Biochemist: The residue that catches my eye is a serine at the start of a helix, the usual phosphopantetheine attachment point in carrier proteins. Our target is a phosphopantetheine-binding protein from Pseudozobellia sp. WGM2, possibly just one domain of it: EKQLAAIWQEVLGREKIGIKDDFFELGGHSLNAMKLISKILSEFDTQISLETLFHNPTIAQIRNEIDEINWVNKQESNKENDEIYYI

The starting binder is an antibody Fv, numbered sequentially along each chain: VH: EVQLLESGGGLVQPGGSLRLSCAASGFTFSDFIMSWVRQAPGKGLEWVSAITPGGLLTYYADSVKGRFTISRDNSKNTLYLQMNSLRDEDTAVYYCAKAGVRDGGEYKEDWGQGTLVTVSS VL: DIQMTQSPSSLSASVGDRVTITCQASQDVFKYVNWYQQRPGKAPKLLIFEASNLQTGVPSRFSGSGSGTDFTFTISSLQPEDIATYYCQQIFYLPLTFGQGTKLEIK

The predicted pose of the binder on its target:
Amino acid sequence: EKQLAAIWQEVLGREKIGIKDDFFELGGHSLNAMKLISKILSEFDTQISLETLFHNPTIAQIRNEIDEINWVNKQESNKENDEIYYI
Amino acid sequence: EVQLLESGGGLVQPGGSLRLSCAASGFTFSDFIMSWVRQAPGKGLEWVSAITPGGLLTYYADSVKGRFTISRDNSKNTLYLQMNSLRDEDTAVYYCAKAGVRDGGEYKEDWGQGTLVTVSS
Amino acid sequence: DIQMTQSPSSLSASVGDRVTITCQASQDVFKYVNWYQQRPGKAPKLLIFEASNLQTGVPSRFSGSGSGTDFTFTISSLQPEDIATYYCQQIFYLPLTFGQGTKLEIK
Repeated sequence: EKQLAAIWQEVLGREKIGIKDDFFELGGHSLNAMKLISKILSEFDTQISLETLFHNPTIAQIRNEIDEINWVNKQESNKENDEIYYI
Repeated sequence: EVQLLESGGGLVQPGGSLRLSCAASGFTFSDFIMSWVRQAPGKGLEWVSAITPGGLLTYYADSVKGRFTISRDNSKNTLYLQMNSLRDEDTAVYYCAKAGVRDGGEYKEDWGQGTLVTVSS
Repeated sequence: DIQMTQSPSSLSASVGDRVTITCQASQDVFKYVNWYQQRPGKAPKLLIFEASNLQTGVPSRFSGSGSGTDFTFTISSLQPEDIATYYCQQIFYLPLTFGQGTKLEIK
């Protein structure tokens, strides 16, 4: 959450960002959303879509999306390791 | 002073390829979203593609998706557009643009002069 | 995709006239509309950003207003150098989309 808040602050140019503050109500639009998504990919190795951000525009919501994606990726990694063991 | 200088336009047959370049100076190139916008002769403006500052993400208009590839080389301050499978409707002046950034009460967006691509039999 | 419908498509006016151009978005784009001037043979130039903010160096006779879906661009007193085509653009959604343009001529 602290890392996401820092990203929101940098992209929006704001000193104070609440985890329930809507990105688009604070000055977000497609161009700075592209910057936001790129920074999330760089820092969390997690790609979220613009559509995901439009439907989940808060830090809390995006944190949940990142956690959900990472859980799915962890299951896929475990599946790959299991396959290696049983060959 | 911000300068954006497009090159690589010319005459090409349908199905052919061209690579456009945009040389950038006067700003920290790697900090900005860059884009291509085109204008067919006598027609309006059409956004084509954009690329994030680090080059990690790219976005395209449906009309060019799968045929055009935007890229950048931040060490050379250069933006590229690889255009493949060109069609008559791709004939246009292609503009390189630095996406605007709001800094306090100011917003500054910069455009190049454009380079003409003609796709003709 | 968001359609930006610009009216009128062309306009002829006299020096000193008040000129109004409108732009309607097919969906709510909030305040995220830019206005551009394009002189013949030149690249577009940003005049107004975020619906109503005048770009630095742009004469005060240019103004913009609106939010949501309905936007207005105004030249308060037309000058000879204002001959150009004017475009609105929404930047809230991708793809970024422009209006079809309004060609402005001096009588």

Structural biologist: That serine is target S30. Light-chain CDR-L3 meets it, while heavy-chain CDR-H2 lies along the helix from target M34 to S42. Every structure and binding change we discuss is a computed prediction, not an observation.

Biochemist: Is light-chain Y32F something I'd regret ordering?

Structural biologist: No, predicted binding improves. This CDR-L1 tyrosine hydrogen-bonds to the backbone of target G27 and rests against G27 and H29. Phenylalanine gives up the bond but keeps the packing, so the ring seems to be what counts. This variant becomes the baseline.

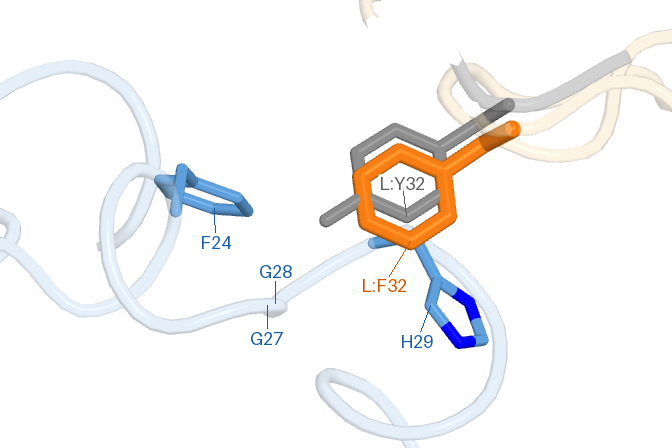
Light-chain Y32F near target G27 and H29, with the old side chain gray, the new one orange and target residues blue. These views use one predicted model apiece and draw its polar contacts as dashes; the text counts only contacts that most of the models share.

Biochemist: What would you expect from heavy-chain V101R+D103E?

Structural biologist: Expect much weaker binding, with no reliable pose. In CDR-H3, V101 only grazes target K35, and D103 has no lasting contact. Arginine might repel that lysine, but I can't separate the substitutions.

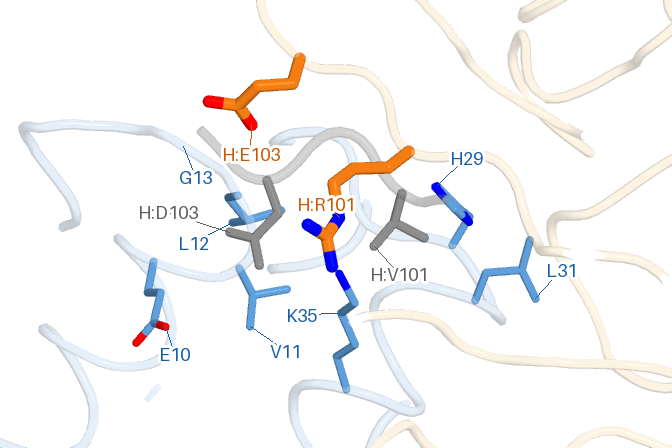
Heavy-chain V101R+D103E with target H29, L31 and K35.

Biochemist: Say we engineer in light-chain F92I. Gain, loss, or no real change?

Structural biologist: A large predicted loss. F92 nestles against target F24, H29 and F54, while its backbone bonds to that of S30. With isoleucine, no convincing complex emerges. A branched aliphatic side chain probably can't replace a flat ring among those aromatics.

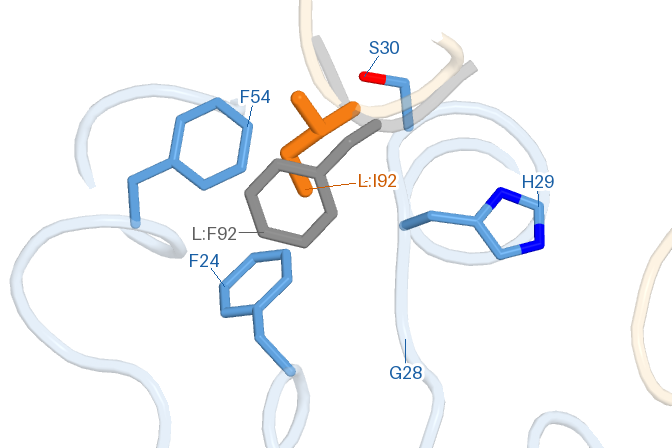
Light-chain F92I with target F24, H29, S30 and F54.

Biochemist: Before I order heavy-chain L57T+light-chain L94D, does it hurt binding?

Structural biologist: Yes, predicted binding suffers badly, and the pose becomes uncertain. Heavy-chain L57 covers target I37, S38, L41 and Q47; light-chain L94 touches target S30, M34 and L50. Both substitutions bring polar groups to largely greasy surfaces, so either could be responsible.

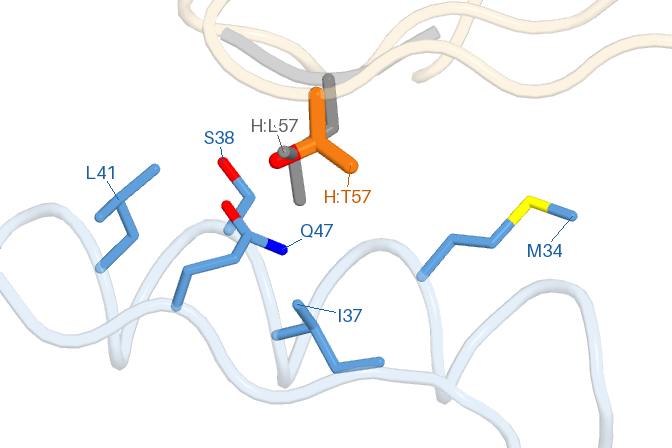
Heavy-chain L57T with target I37, S38, L41 and Q47.

Biochemist: Would I regret heavy-chain I33V+light-chain Y93F?

Structural biologist: Probably; computed binding gets worse. In CDR-H1, I33 sits against target L31 and M34, which the shorter valine hardly reaches. Light-chain 93 keeps its contact with target F54, and a backbone hydrogen bond to target S30 shifts from light-chain I91 to F92. I suspect the lost carbon, though it isn't tested alone.

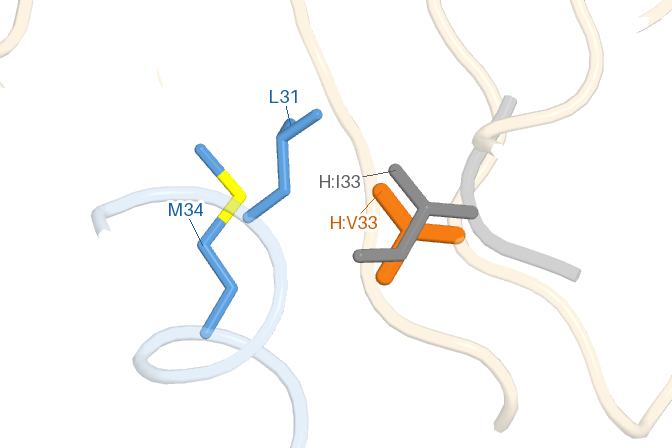
Heavy-chain I33V with target L31 and M34.

Biochemist: What should I expect of heavy-chain V101S+light-chain F92L?

Structural biologist: Much weaker binding is likely, and no pose is trustworthy. Heavy-chain V101 has only its glancing contact with target K35 to lose, whereas light-chain F92 gives up its ring. That fits the isoleucine result, without clearing the serine.

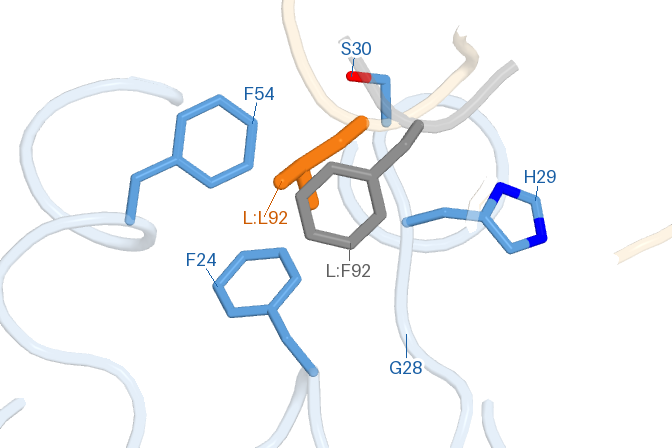
Light-chain F92L with target F24, H29 and F54.

Biochemist: Suppose we build heavy-chain A50L+light-chain L94F. Gain or loss?

Structural biologist: A large loss in the model, which can't place the antibody confidently. Both original residues touch target M34, and both replacements are bulkier. They may overcrowd the methionine, though either could do that alone.

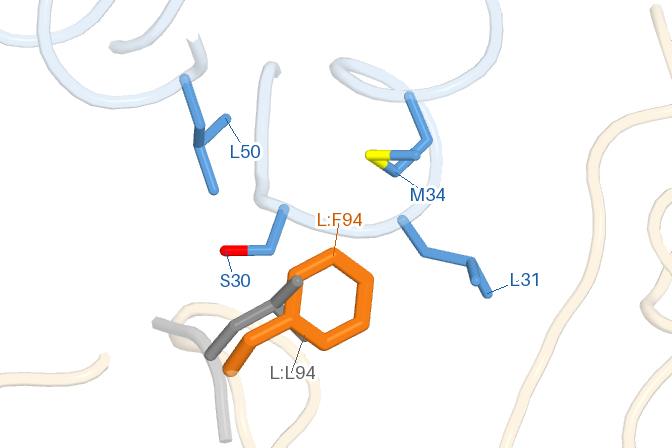
Light-chain L94F with target S30, M34 and L50.

Biochemist: Before light-chain L94A goes on the order sheet, does it hurt?

Structural biologist: Yes, predicted binding drops sharply, leaving no dependable pose. Alanine is presumably too short to fill leucine's space between target S30, M34 and L50. This substitution stands alone, so the leucine itself matters.

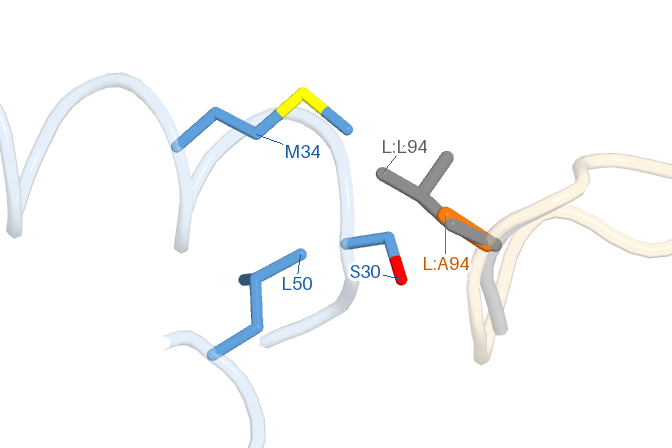
Light-chain L94A with target S30, M34 and L50.

Biochemist: Is heavy-chain Y59T+R102I an order I'd regret?

Structural biologist: Probably; modelled binding is far worse, without a settled pose. Y59 lays its ring on target M34 and L50, while R102 has no consistent contact. Threonine likely leaves that hydrophobic patch uncovered, although the CDR-H3 substitution could contribute.

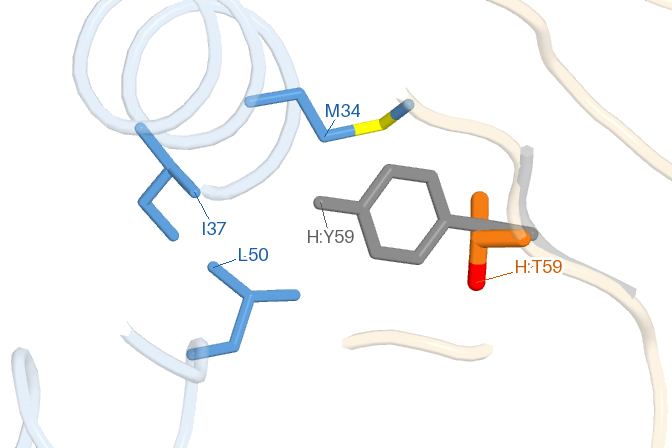
Heavy-chain Y59T with target M34, I37 and L50.

Biochemist: What would you expect with heavy-chain G54D+Y59F?

Structural biologist: Expect stronger binding, probably. G54 makes no steady contact, but aspartate hydrogen-bonds to target S38, as heavy-chain T52 now does too. F59 keeps target M34 and L50 and adds I37. Light-chain F92 and L94 gain backbone hydrogen bonds to target S30, while I91 loses one, along with its contact to target L31. Either substitution may help, and both enter the baseline.

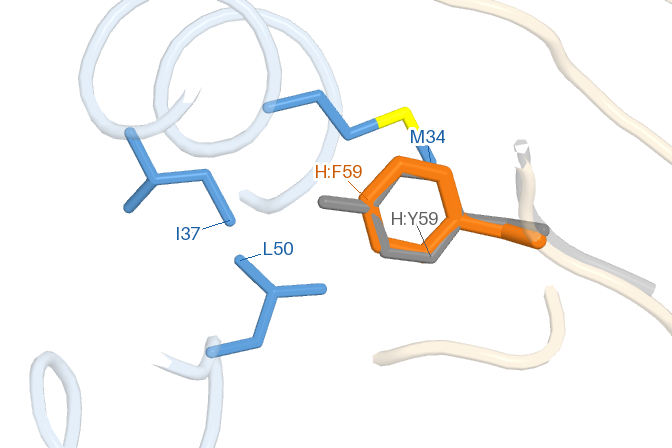
Heavy-chain Y59F with target M34, I37 and L50.

Biochemist: Say we introduce heavy-chain L57W+light-chain F32I. Which way does binding go?

Structural biologist: A predicted loss. Tryptophan still reaches target I37, L41 and Q47 but not S38, and heavy-chain T52 and D54 lose their bonds to that serine. Light-chain I32 keeps target H29 but loses G27. Light-chain I91 regains target L31, apparently without compensating. The bulky indole may displace CDR-H2, or the missing light-chain ring may be the cost.

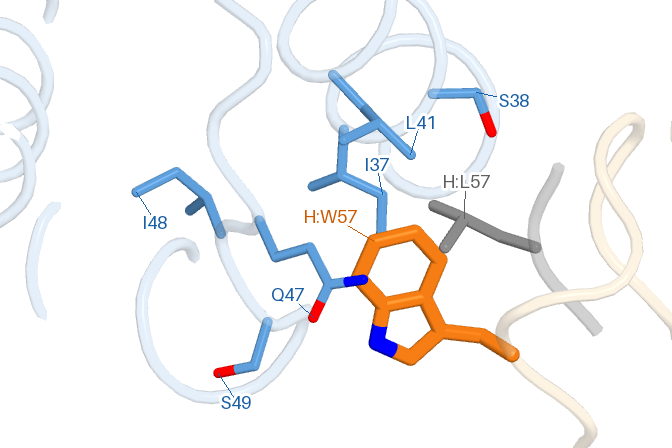
Heavy-chain L57W with target I37, S38, L41 and Q47.

Biochemist: Before I order heavy-chain T52R+light-chain F92L, tell me: does binding suffer?

Structural biologist: Yes, severely in the prediction, which finds no credible pose. Heavy-chain T52 fits against target M34 and bonds to S38, where arginine may be too long. But light-chain 92 again loses its ring, so I can't judge the arginine separately.

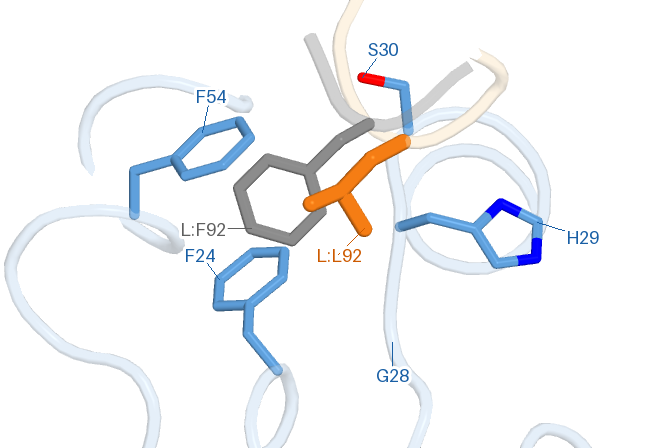
Light-chain F92L, laid onto the earlier design's pose, with target F24, H29 and F54.

Biochemist: Would I regret ordering heavy-chain E106Y+light-chain F30R?

Structural biologist: No, computed binding improves. Light-chain F30 has no stable contact, whereas arginine forms a salt bridge with target E25, and nearby light-chain F32 picks up target G28. Heavy-chain 106 has no steady contact before or after. The charge pair is the likelier explanation, but it isn't isolated. Both substitutions join the baseline.

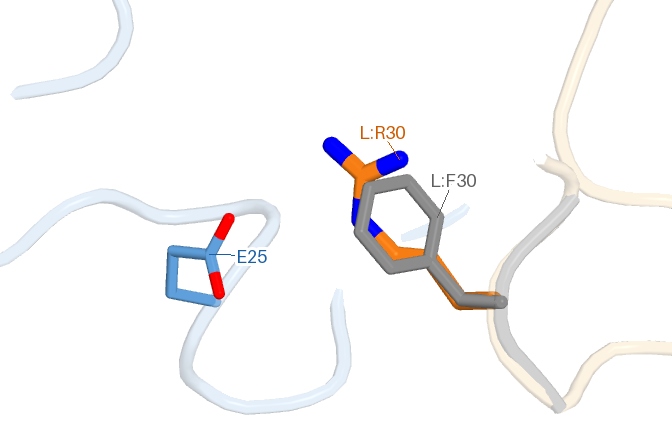
Light-chain F30R with target E25.

Biochemist: What do you expect from heavy-chain T58S+F59Y?

Structural biologist: Expect roughly unchanged binding. Position 58 stays off the target. Tyrosine at 59 keeps target M34 but loses I37 and L50, while light-chain Y93 gains a backbone hydrogen bond to target S30. Either ring seems acceptable, which hints that heavy-chain G54D matters more than its partner in the earlier gain. The baseline stays.

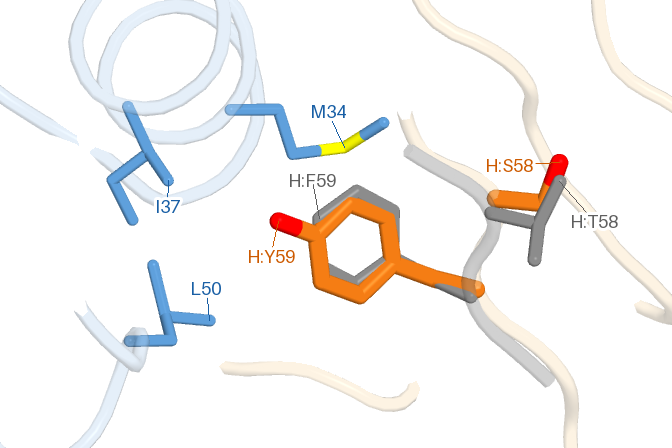
Heavy-chain T58S+F59Y with target M34, I37 and L50.

Biochemist: Say we make heavy-chain E109D+light-chain N53T. Gain, loss, or neither?

Structural biologist: No real change is predicted. Neither position, in CDR-H3 and CDR-L2 respectively, engages the target before or after. Light-chain I91 picks up target L31, to no evident benefit, and we keep the baseline.

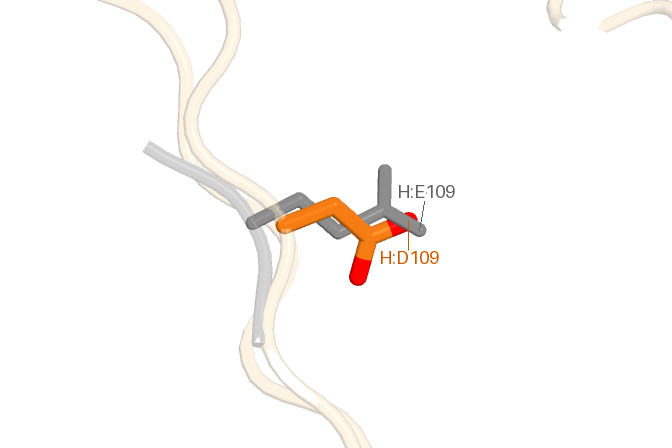
Heavy-chain E109D, with no target residue close enough to be drawn.

Biochemist: Which design comes out best overall?

Structural biologist: The one with heavy-chain G54D+Y59F+E106Y and light-chain F30R+Y32F. Its predicted binding is far better than the starting design's, though the modelled interface is only moderately confident. Its sequence is: VH: EVQLLESGGGLVQPGGSLRLSCAASGFTFSDFIMSWVRQAPGKGLEWVSAITPDGLLTFYADSVKGRFTISRDNSKNTLYLQMNSLRDEDTAVYYCAKAGVRDGGYYKEDWGQGTLVTVSS VL: DIQMTQSPSSLSASVGDRVTITCQASQDVRKFVNWYQQRPGKAPKLLIFEASNLQTGVPSRFSGSGSGTDFTFTISSLQPEDIATYYCQQIFYLPLTFGQGTKLEIK

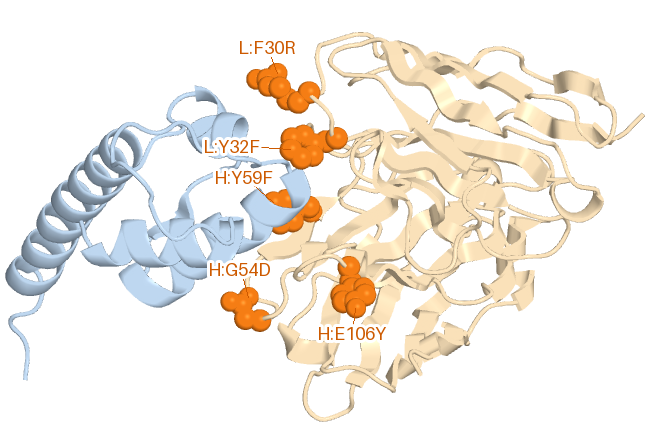
The whole final complex, with the target pale blue, the binder pale orange and side chains that differ from the start as orange spheres.

Biochemist: So what does this target want from a binder?

Structural biologist: The predictions favor well-fitted hydrophobic side chains around target S30 and M34. On the light chain, that means phenylalanine at 92 against target F24, H29 and F54, leucine at 94, and CDR-L3 backbone bonds to target S30. At light-chain 32, phenylalanine is preferred to tyrosine.

On the heavy chain, the evidence comes from paired substitutions, so it is less certain. It favors isoleucine at 33, small residues at 50 and 52, leucine at 57 and an aromatic ring at 59. Around that core, the better variants offer polar partners: heavy-chain D54 for target S38 and light-chain R30 for target E25.

The predictions argue against aliphatic residues at light-chain 92 and shrinking light-chain 94. More tentatively, avoid charge on the hydrophobic patch, extra bulk around target M34 or S38, and replacing heavy-chain V101.